# Mutating an antibody Fv against UPF0235 protein H0T89_05720

Our target is the bacterial UPF0235 protein H0T89_05720: MSASGRTCFKRGGDGAITVDILVQPRASRAQIGPLHDGRVKIAVTSPPVDGEANAAVIELVADALGVSKSAVQVVAGLSSRRKTLKISGITVTQLEELVT

We begin with this antibody Fv: VH: QVQLQESGPGLVKPSETLSVTCTVSGGYINYNRLHVGWIRQPPGKGLEWIGSIDSDRKTYYNPSLKSRVTISVDTSKNQFSLKLSSVTAADTAVYYCARGRAVPRSLSSKDTLIIFIHWGQGTLVTVSS VL: DIQMTQSPSTLSASVGDSVTITCRASQSIYNLLAWYQQKPGKAPKLLIYKASSLQSGVPSRFSGSGSGTEFTLTISSLQPDDFATYYCQQSLGKIITFGQGTKLEIK

Predicted structure:
């Protein structure tokens, strides 16, 4: 874990990692990263309808990390492009490797 | 849940082209850092990588097979395919499709390890007259 | 072309034993090595990547070490489920080679 300039990855007391993201719906293809202004950019192809965008983000992140969809939750920003994910069963290193 | 399924003829005649298609359900085949590939295993023998395609559609082939191999992607069907031309009995194997990602050596390095996380169950292709 | 050589080819052991499988690369691959487990009739399963990082869902009795040209997979306190064939894999330059495999058999 980089010590300076990054505030988007936080380990909680239950061992899960929270990550601040910025969602771009209606993208031409799905993308994870890069880190932008303290948030991980996540592009999805779905329309900007809250439920569809949230589901697409969960599916993409779970797919890329090799975890179940139930391990990935949107815990803040349900109707905002600025969201927070809670992810179980991974390390900070695994997430850093994915988003750089 | 991501699932991969191979499909294609189980029997191919010598000198013809072996063709296998991998259908991916429950996941993407078109996002950054994604790698998809083909690995084969002759009966009772070890694993042999055939080739891969990265998220920018760049292909990489086993040098020993390169002249005979084509890998392609159809994003509209969420499929990728293998063609191996001019087959002989030595090409009889279980053919696996696999999906994974590139993992950097370090956060600042261009060197990567390609890992395969999701695999199909494999399909036996026999080359016989 | 980078060649990967595993030893031993076959290893016999009992439940509860600890075993070590080695993998040697023909040139330095830094830490860019993965280990896979394969049971008969099944696809390979990723165990370890970047020499020592444990894949999600893999039991902690599996561990990996090494860098450069020499790598080991260690399985402590063997369980019945661990009797399988193990492969190392490198991908430097995005050209992939597997080791020839090590079959771990019940003694």
């Amino acid at each position: 874990m980089s010590a300076s300039g990054r505030t988007c990855f936080k380990r909680g007391g239950d061992g899960a990692i929270t990550v601040d993201i910025l969602v771009q719906p209606r993208a031409s293809r799905a993308q994870i990263g890069p880190l932008h202004d303290g948030r991980v950019k996540i592009a999805v192809t779905s329309p900007p309808v809250d439920g569809e965008a949230n589901a697409a983000v969960i599916e993409l992140v779970a797919d890329a990390l090799g975890v179940s969809k139930s391990a990935v939750q949107v815990v803040a920003g349900l109707s905002s492009r600025r969201k927070t994910l809670k992810i179980s069963g991974i390390t900070v290193t695994q997430l850093e490797e994915l988003v750089t | 849940q991501v699932q991969l399924q191979e499909s294609g003829p189980g029997l191919v005649k010598p000198s013809e082209t072996l063709s296998v298609t991998c259908t991916v359900s429950g996941g993407y085949i078109n996002y950054n850092r994604l790698h998809v590939g083909w690995i084969r295993q002759p009966p009772g023998k070890g694993l042999e990588w055939i080739g891969s395609i990265d998220s920018d559609r760049k292909t990489y082939y086993n040098p020993s097979l390169k002249s005979r191999v084509t890998i392609s992607v159809d994003t509209s069907k969420n499929q990728f395919s293998l063609k191996l031309s001019s087959v002989t009995a030595a090409d009889t194997a279980v053919y696996y499709c696999a999906r994974g990602r590139a993992v950097p050596r370090s956060l600042s390095s261009k060197d990567t390890l390609i890992i395969f996380i999701h695999w199909g169950q494999g399909t036996l292709v026999t080359v016989s007259s | 072309d980078i060649q990967m050589t595993q030893s031993p080819s076959t290893l016999s052991a009992s439940v509860g034993d600890s075993v070590t499988i080695t993998c040697r690369a023909s040139q330095s691959i830094y830490n860019l090595l993965a280990w896979y487990q394969q049971k008969p009739g099944k696809a390979p399963k990723l165990l370890i990547y970047k020499a020592s990082s444990l894949q999600s869902g893999v039991p902690s009795r599996f561990s990996g070490s090494g860098s450069g040209t020499e790598f080991t997979l260690t399985i402590s306190s063997l369980q019945p489920d661990d009797f399988a064939t193990y492969y190392c894999q490198q991908s430097l330059g995005k050209i992939i080679t597997f080791g020839q495999g090590t079959k771990l058999e019940i003694k």

HC and LC mark the antibody's heavy and light chains, and numbering is sequential along each chain. At the site, CDR-H1 meets target residues 29–32, the helix around L60 and the C-terminus. CDR-H3 reaches target D63 and E97, while CDR-L2 touches target G89 and E97. Every structure and binding outcome here is computed, not measured.

Each step is compared with the parent sequence, our best design so far, and its mutations are kept only if it ranks better.

## Step 1: HC I117L and LC S56F

HC I117 has no steady contact, and LC S56 hydrogen-bonds to the backbone of target G89. Predicted binding is about the same. The leucine stays unengaged, while the phenylalanine rests against target V67 and G89, perhaps an even trade of hydrogen bonding for packing.

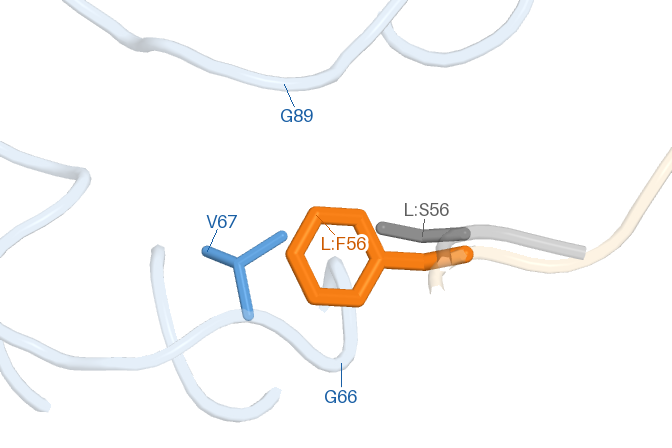
LC S56F, old side chain gray and new orange, with target G66, V67 and G89 in blue. In every panel, a dashed line is a polar contact in that particular model; some don't hold up in repeat predictions, and the text doesn't count them.

## Step 2: LC S56F and LC G93N

The serine bonded to target G89 changes again, now alongside LC G93, which has no steady partner. The ranking is essentially unchanged. The ring covers target V67, S68, A71 and G89, and the asparagine stays free, so broader contact need not bring a gain.

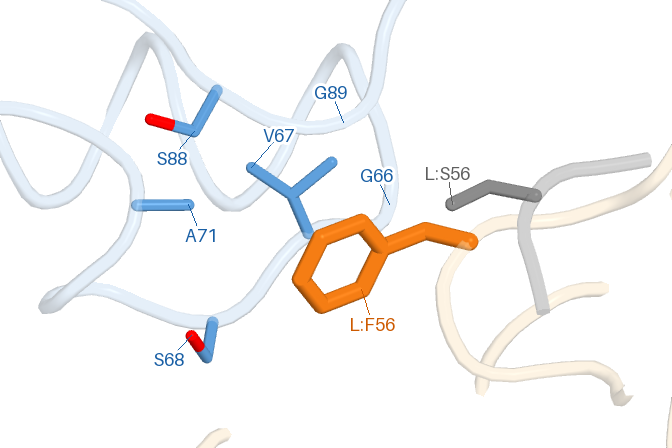
LC S56F beside target V67, S68, A71 and G89.

## Step 3: HC Y28W and HC R33D

HC Y28 lies against target A30 and L60, and HC R33 hydrogen-bonds to the backbone of target L98 and T100. The pair is predicted to weaken binding. The antibody cannot be placed confidently. Tryptophan may be too bulky, or aspartate may fail because it cannot donate hydrogen bonds to backbone carbonyls.

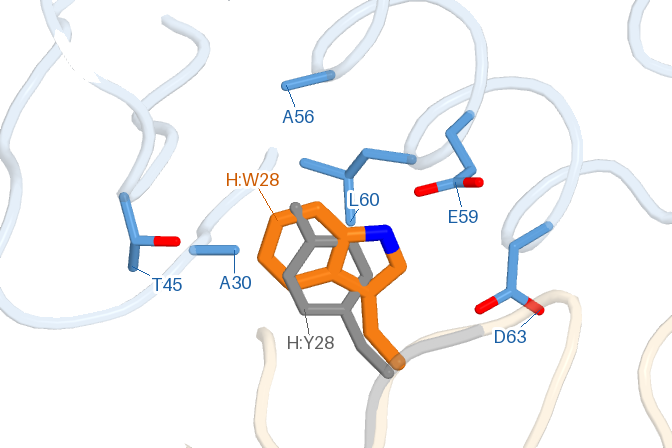
HC Y28W with target A30, L60 and D63.

## Step 4: HC N32I, HC V103R and HC H118N

HC N32 hydrogen-bonds to the backbone of target I32, HC V103 touches target E97, and HC H118 grazes target D63. This variant scores below the parent sequence. The arginine gains a salt bridge to target E97, but HC N118 is unengaged and the isoleucine only contacts target Q31. Losing the asparagine's hydrogen bond may outweigh the new charge pair.

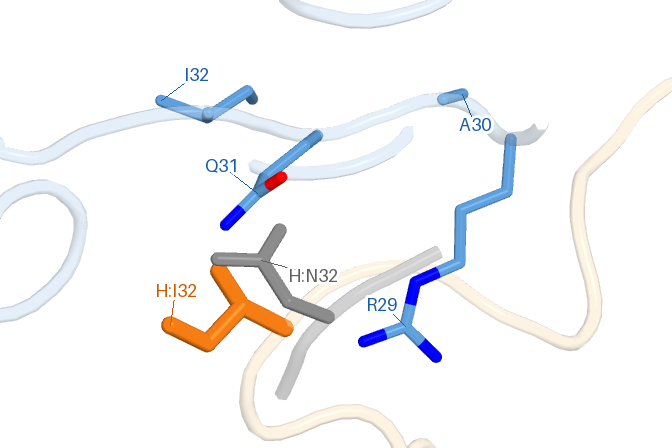
HC N32I alongside target Q31 and I32.

## Step 5: HC R33N and HC L107H

HC R33 holds target L98 and T100, while HC L107 leans on target E96 and T100. The result is a predicted loss. The asparagine finds no steady partner and the histidine only brushes target T100, suggesting a looser hold on the C-terminus.

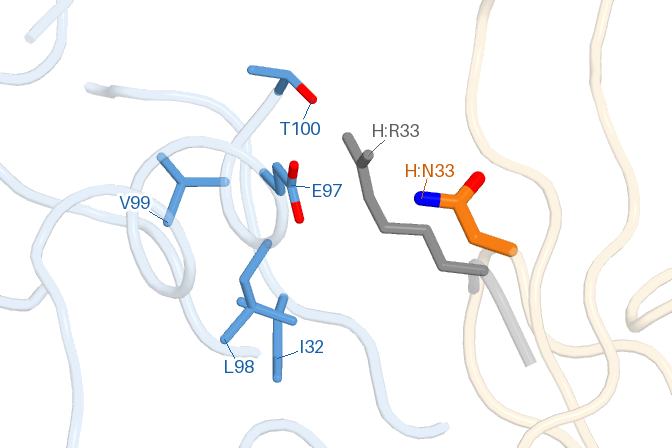
HC R33N near target L98, V99 and T100.

## Step 6: HC V103H, LC Y49F and LC S56Y

HC V103 contacts target E97, LC Y49 skims target Q94 and E97, and LC S56 bonds to target G89. We see no real predicted change. The histidine hydrogen-bonds to target E97, the phenylalanine meets target Q94, and the tyrosine covers target V67, A71 and G89. A lost backbone bond from HC Y28 to target D63 may offset these additions.

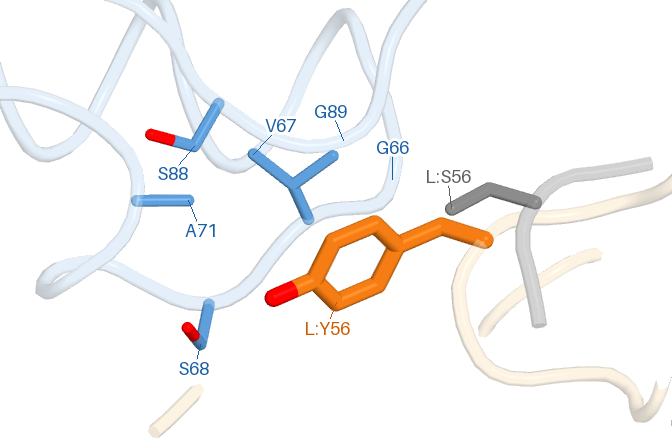
LC S56Y with target V67, A71 and G89.

## Step 7: HC G27H, HC Y31H and HC N32T

HC G27 lightly touches target D63, HC Y31 sits on target A30, L60 and A64, and HC N32 bonds to target I32. Predicted binding is far weaker. No reliable arrangement emerges; plausibly histidine suits the nonpolar patch poorly and threonine lacks asparagine's reach.

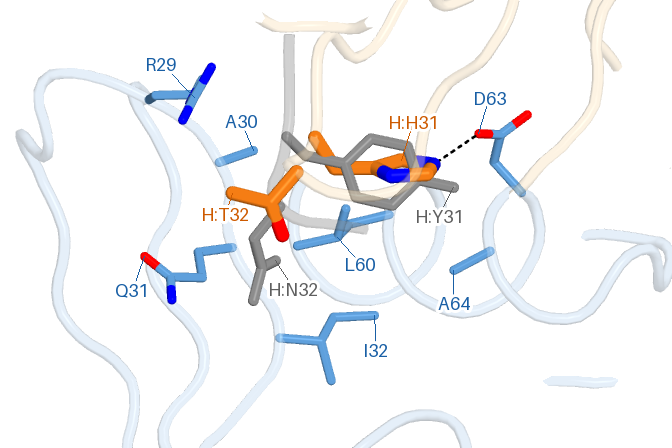
HC Y31H and N32T with target A30, I32, L60 and A64.

## Step 8: HC S55G and LC S56F

The backbone of HC S55 hydrogen-bonds to target R29, and LC S56 bonds to target G89. This pair is predicted to strengthen binding, and both mutations enter the parent sequence. Glycine keeps the backbone bond, the ring covers target V67, A71 and G89, and HC N30 and N32 gain backbone bonds to target A30. Glycine's flexibility may help the neighboring loop settle, though neither mutation is tested alone.

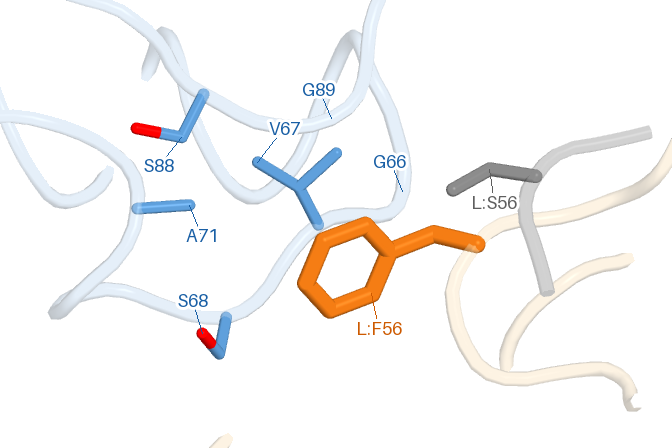
LC S56F beside target V67, A71 and G89.

## Step 9: HC R33D and LC Y49H

HC R33 now bonds to the target backbone at I32 and residues 98–100, and LC Y49 hydrogen-bonds to target Q94. The predicted loss is large. As in step 3, the complex cannot be modelled confidently, casting suspicion on the shared aspartate, whose charge would suit carbonyl oxygens poorly.

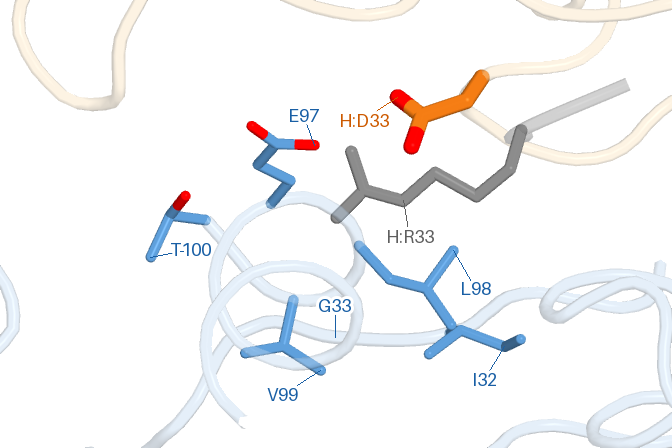
HC R33D with target I32, L98, V99 and T100.

## Step 10: HC G27D, HC Y31F and HC I117Q

The backbone of HC G27 bonds to target E59, HC Y31 covers target A30, L60 and A64, and HC I117 touches target G66. The variant ranks worse. Phenylalanine preserves the packing, and glutamine bonds to the backbone of target A64 and L65. The aspartate, however, lands beside target E59, making repulsion a likely cause.

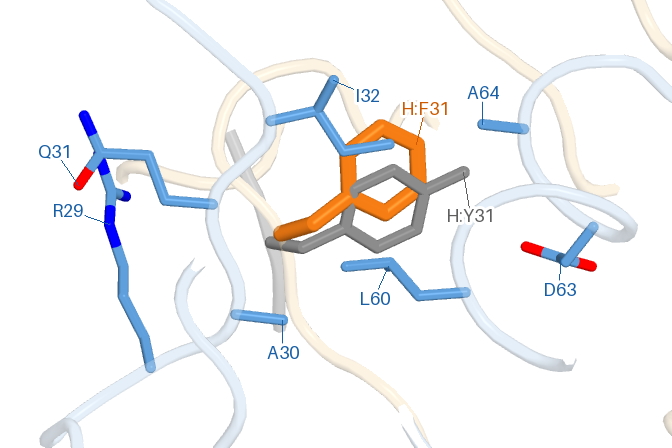
HC Y31F with target A30, L60 and A64.

## Step 11: HC I29R, HC I117L and LC G93N

Of these residues, only HC I117 has a steady contact, with target G66. The variant scores above the parent sequence, and all three mutations carry forward. Leucine keeps that contact and the others remain unengaged, while HC Y28 gains hydrogen bonding to target T45 and packing against target A56. The mutated residues' own contacts do not explain the gain, which may be indirect.

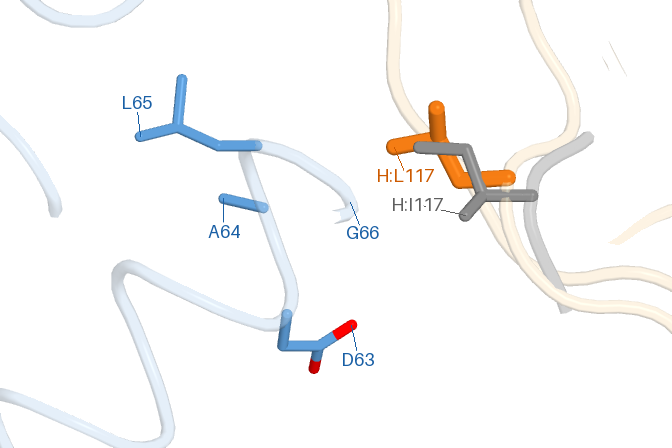
HC I117L near target A64, L65 and G66.

## Step 12: HC R29I, HC Y31A and LC F56S

HC R29 has no steady partner, HC Y31 fits against target A30, I32, L60 and A64, and LC F56 covers target V67, A71 and G89. Predicted binding is much weaker. The isoleucine stays free, the alanine packs only against target A30, and the serine scarcely reaches its patch. Lost aromatic packing probably contributes, and HC Y28 also releases target T45.

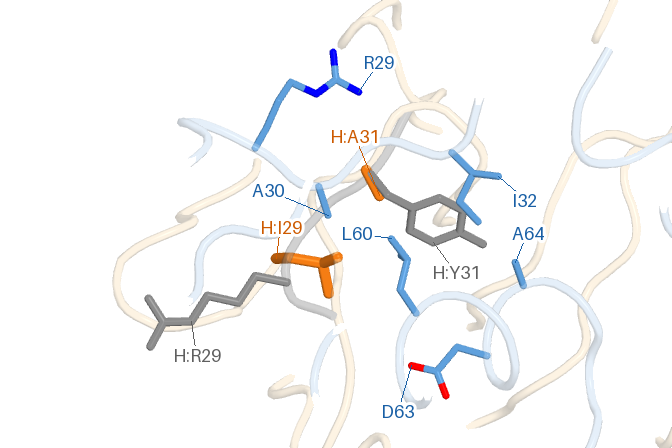
HC Y31A and R29I with target A30, I32, L60 and A64.

## Step 13: HC Y28S and HC V103H

HC Y28 nestles among target A30, V44, A56 and L60 and bonds to target T45, while HC V103 touches target E97. The variant ranks far worse. Histidine still contacts target E97, but serine retains only a backbone bond to target D63. Since step 6 tolerates that histidine, the missing ring is the likelier cause.

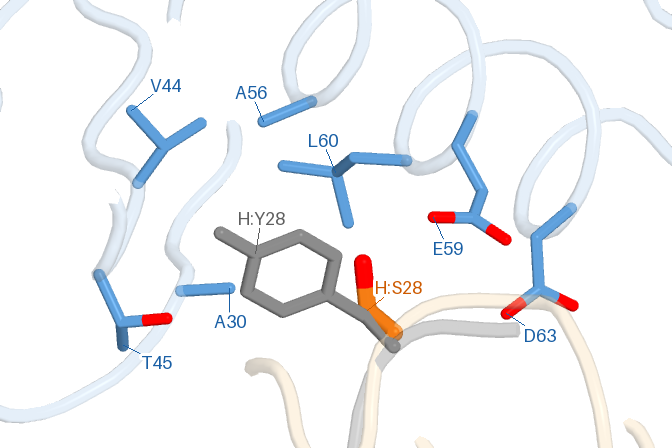
HC Y28S among target A30, V44, T45, A56 and L60.

## Step 14: HC N32T and LC S53R

HC N32 bonds to the backbone of target A30 and I32, and LC S53 grazes target Q94. Together the mutations are predicted to weaken binding. Arginine forms a salt bridge with target E97, but threonine makes only glancing contact. As in step 4, a new salt bridge apparently cannot make up for the asparagine.

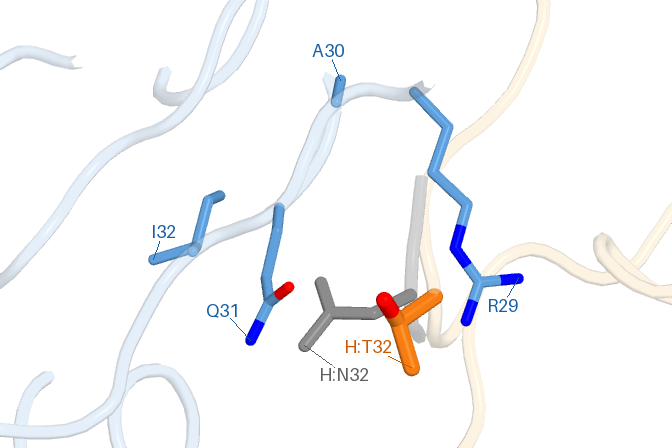
HC N32T alongside target A30, Q31 and I32.

## Step 15: HC G55S, HC L117P and LC F56S

HC G55 bonds to target R29, HC L117 touches target G66, and LC F56 rests on target V67, A71 and G89. We get a large predicted loss. The antibody's placement is uncertain. Undoing step 8 may contribute, and proline may distort the base of CDR-H3.

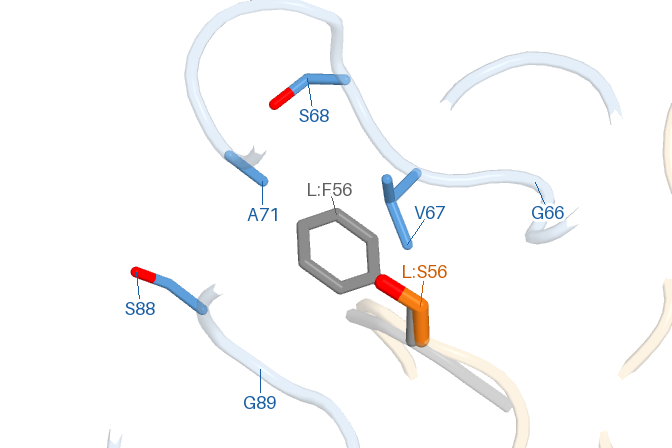
LC F56S, laid onto the parent sequence's pose, with target V67, A71 and G89.

## The final design and what this target wants

The best design comes from step 11: VH: QVQLQESGPGLVKPSETLSVTCTVSGGYRNYNRLHVGWIRQPPGKGLEWIGSIDGDRKTYYNPSLKSRVTISVDTSKNQFSLKLSSVTAADTAVYYCARGRAVPRSLSSKDTLIIFLHWGQGTLVTVSS VL: DIQMTQSPSTLSASVGDSVTITCRASQSIYNLLAWYQQKPGKAPKLLIYKASSLQFGVPSRFSGSGSGTEFTLTISSLQPDDFATYYCQQSLNKIITFGQGTKLEIK

It carries HC I29R, S55G and I117L with LC S56F and G93N. It ranks far better than the start, and its predicted interface is moderately confident.

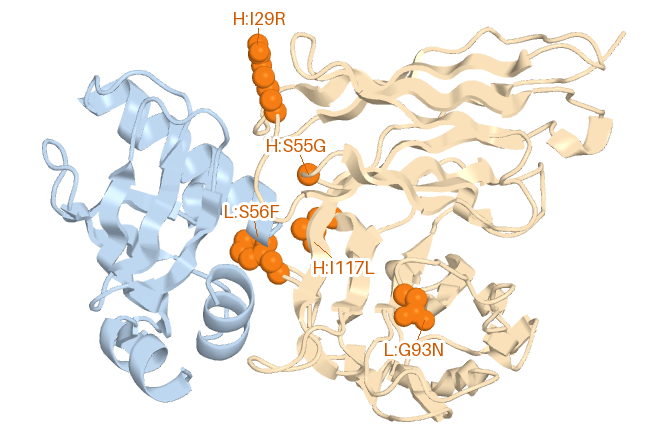
The final complex, target pale blue and binder pale orange, with side chains that differ from the start as orange spheres.

The predictions favor an interface built around CDR-H1, although mutations always come in groups, so individual roles are inferred. Tyrosines at HC 28 and 31 cover the nonpolar surface around target A30 and L60. Asparagine at HC 32 and arginine at HC 33 supply hydrogen bonds to the target's backbone. Around that core, the favored design combines glycine at HC 55, an aromatic ring at LC 56 and leucine at HC 107, with HC R99 and LC K50 pairing with target D63 and E97.

The predictions disfavor shrinking those tyrosines, branched replacements at HC 32, acidic residues at HC 27 or 33, and possibly proline at HC 117. Extra salt bridges to target E97 do not appear to compensate for a disrupted CDR-H1.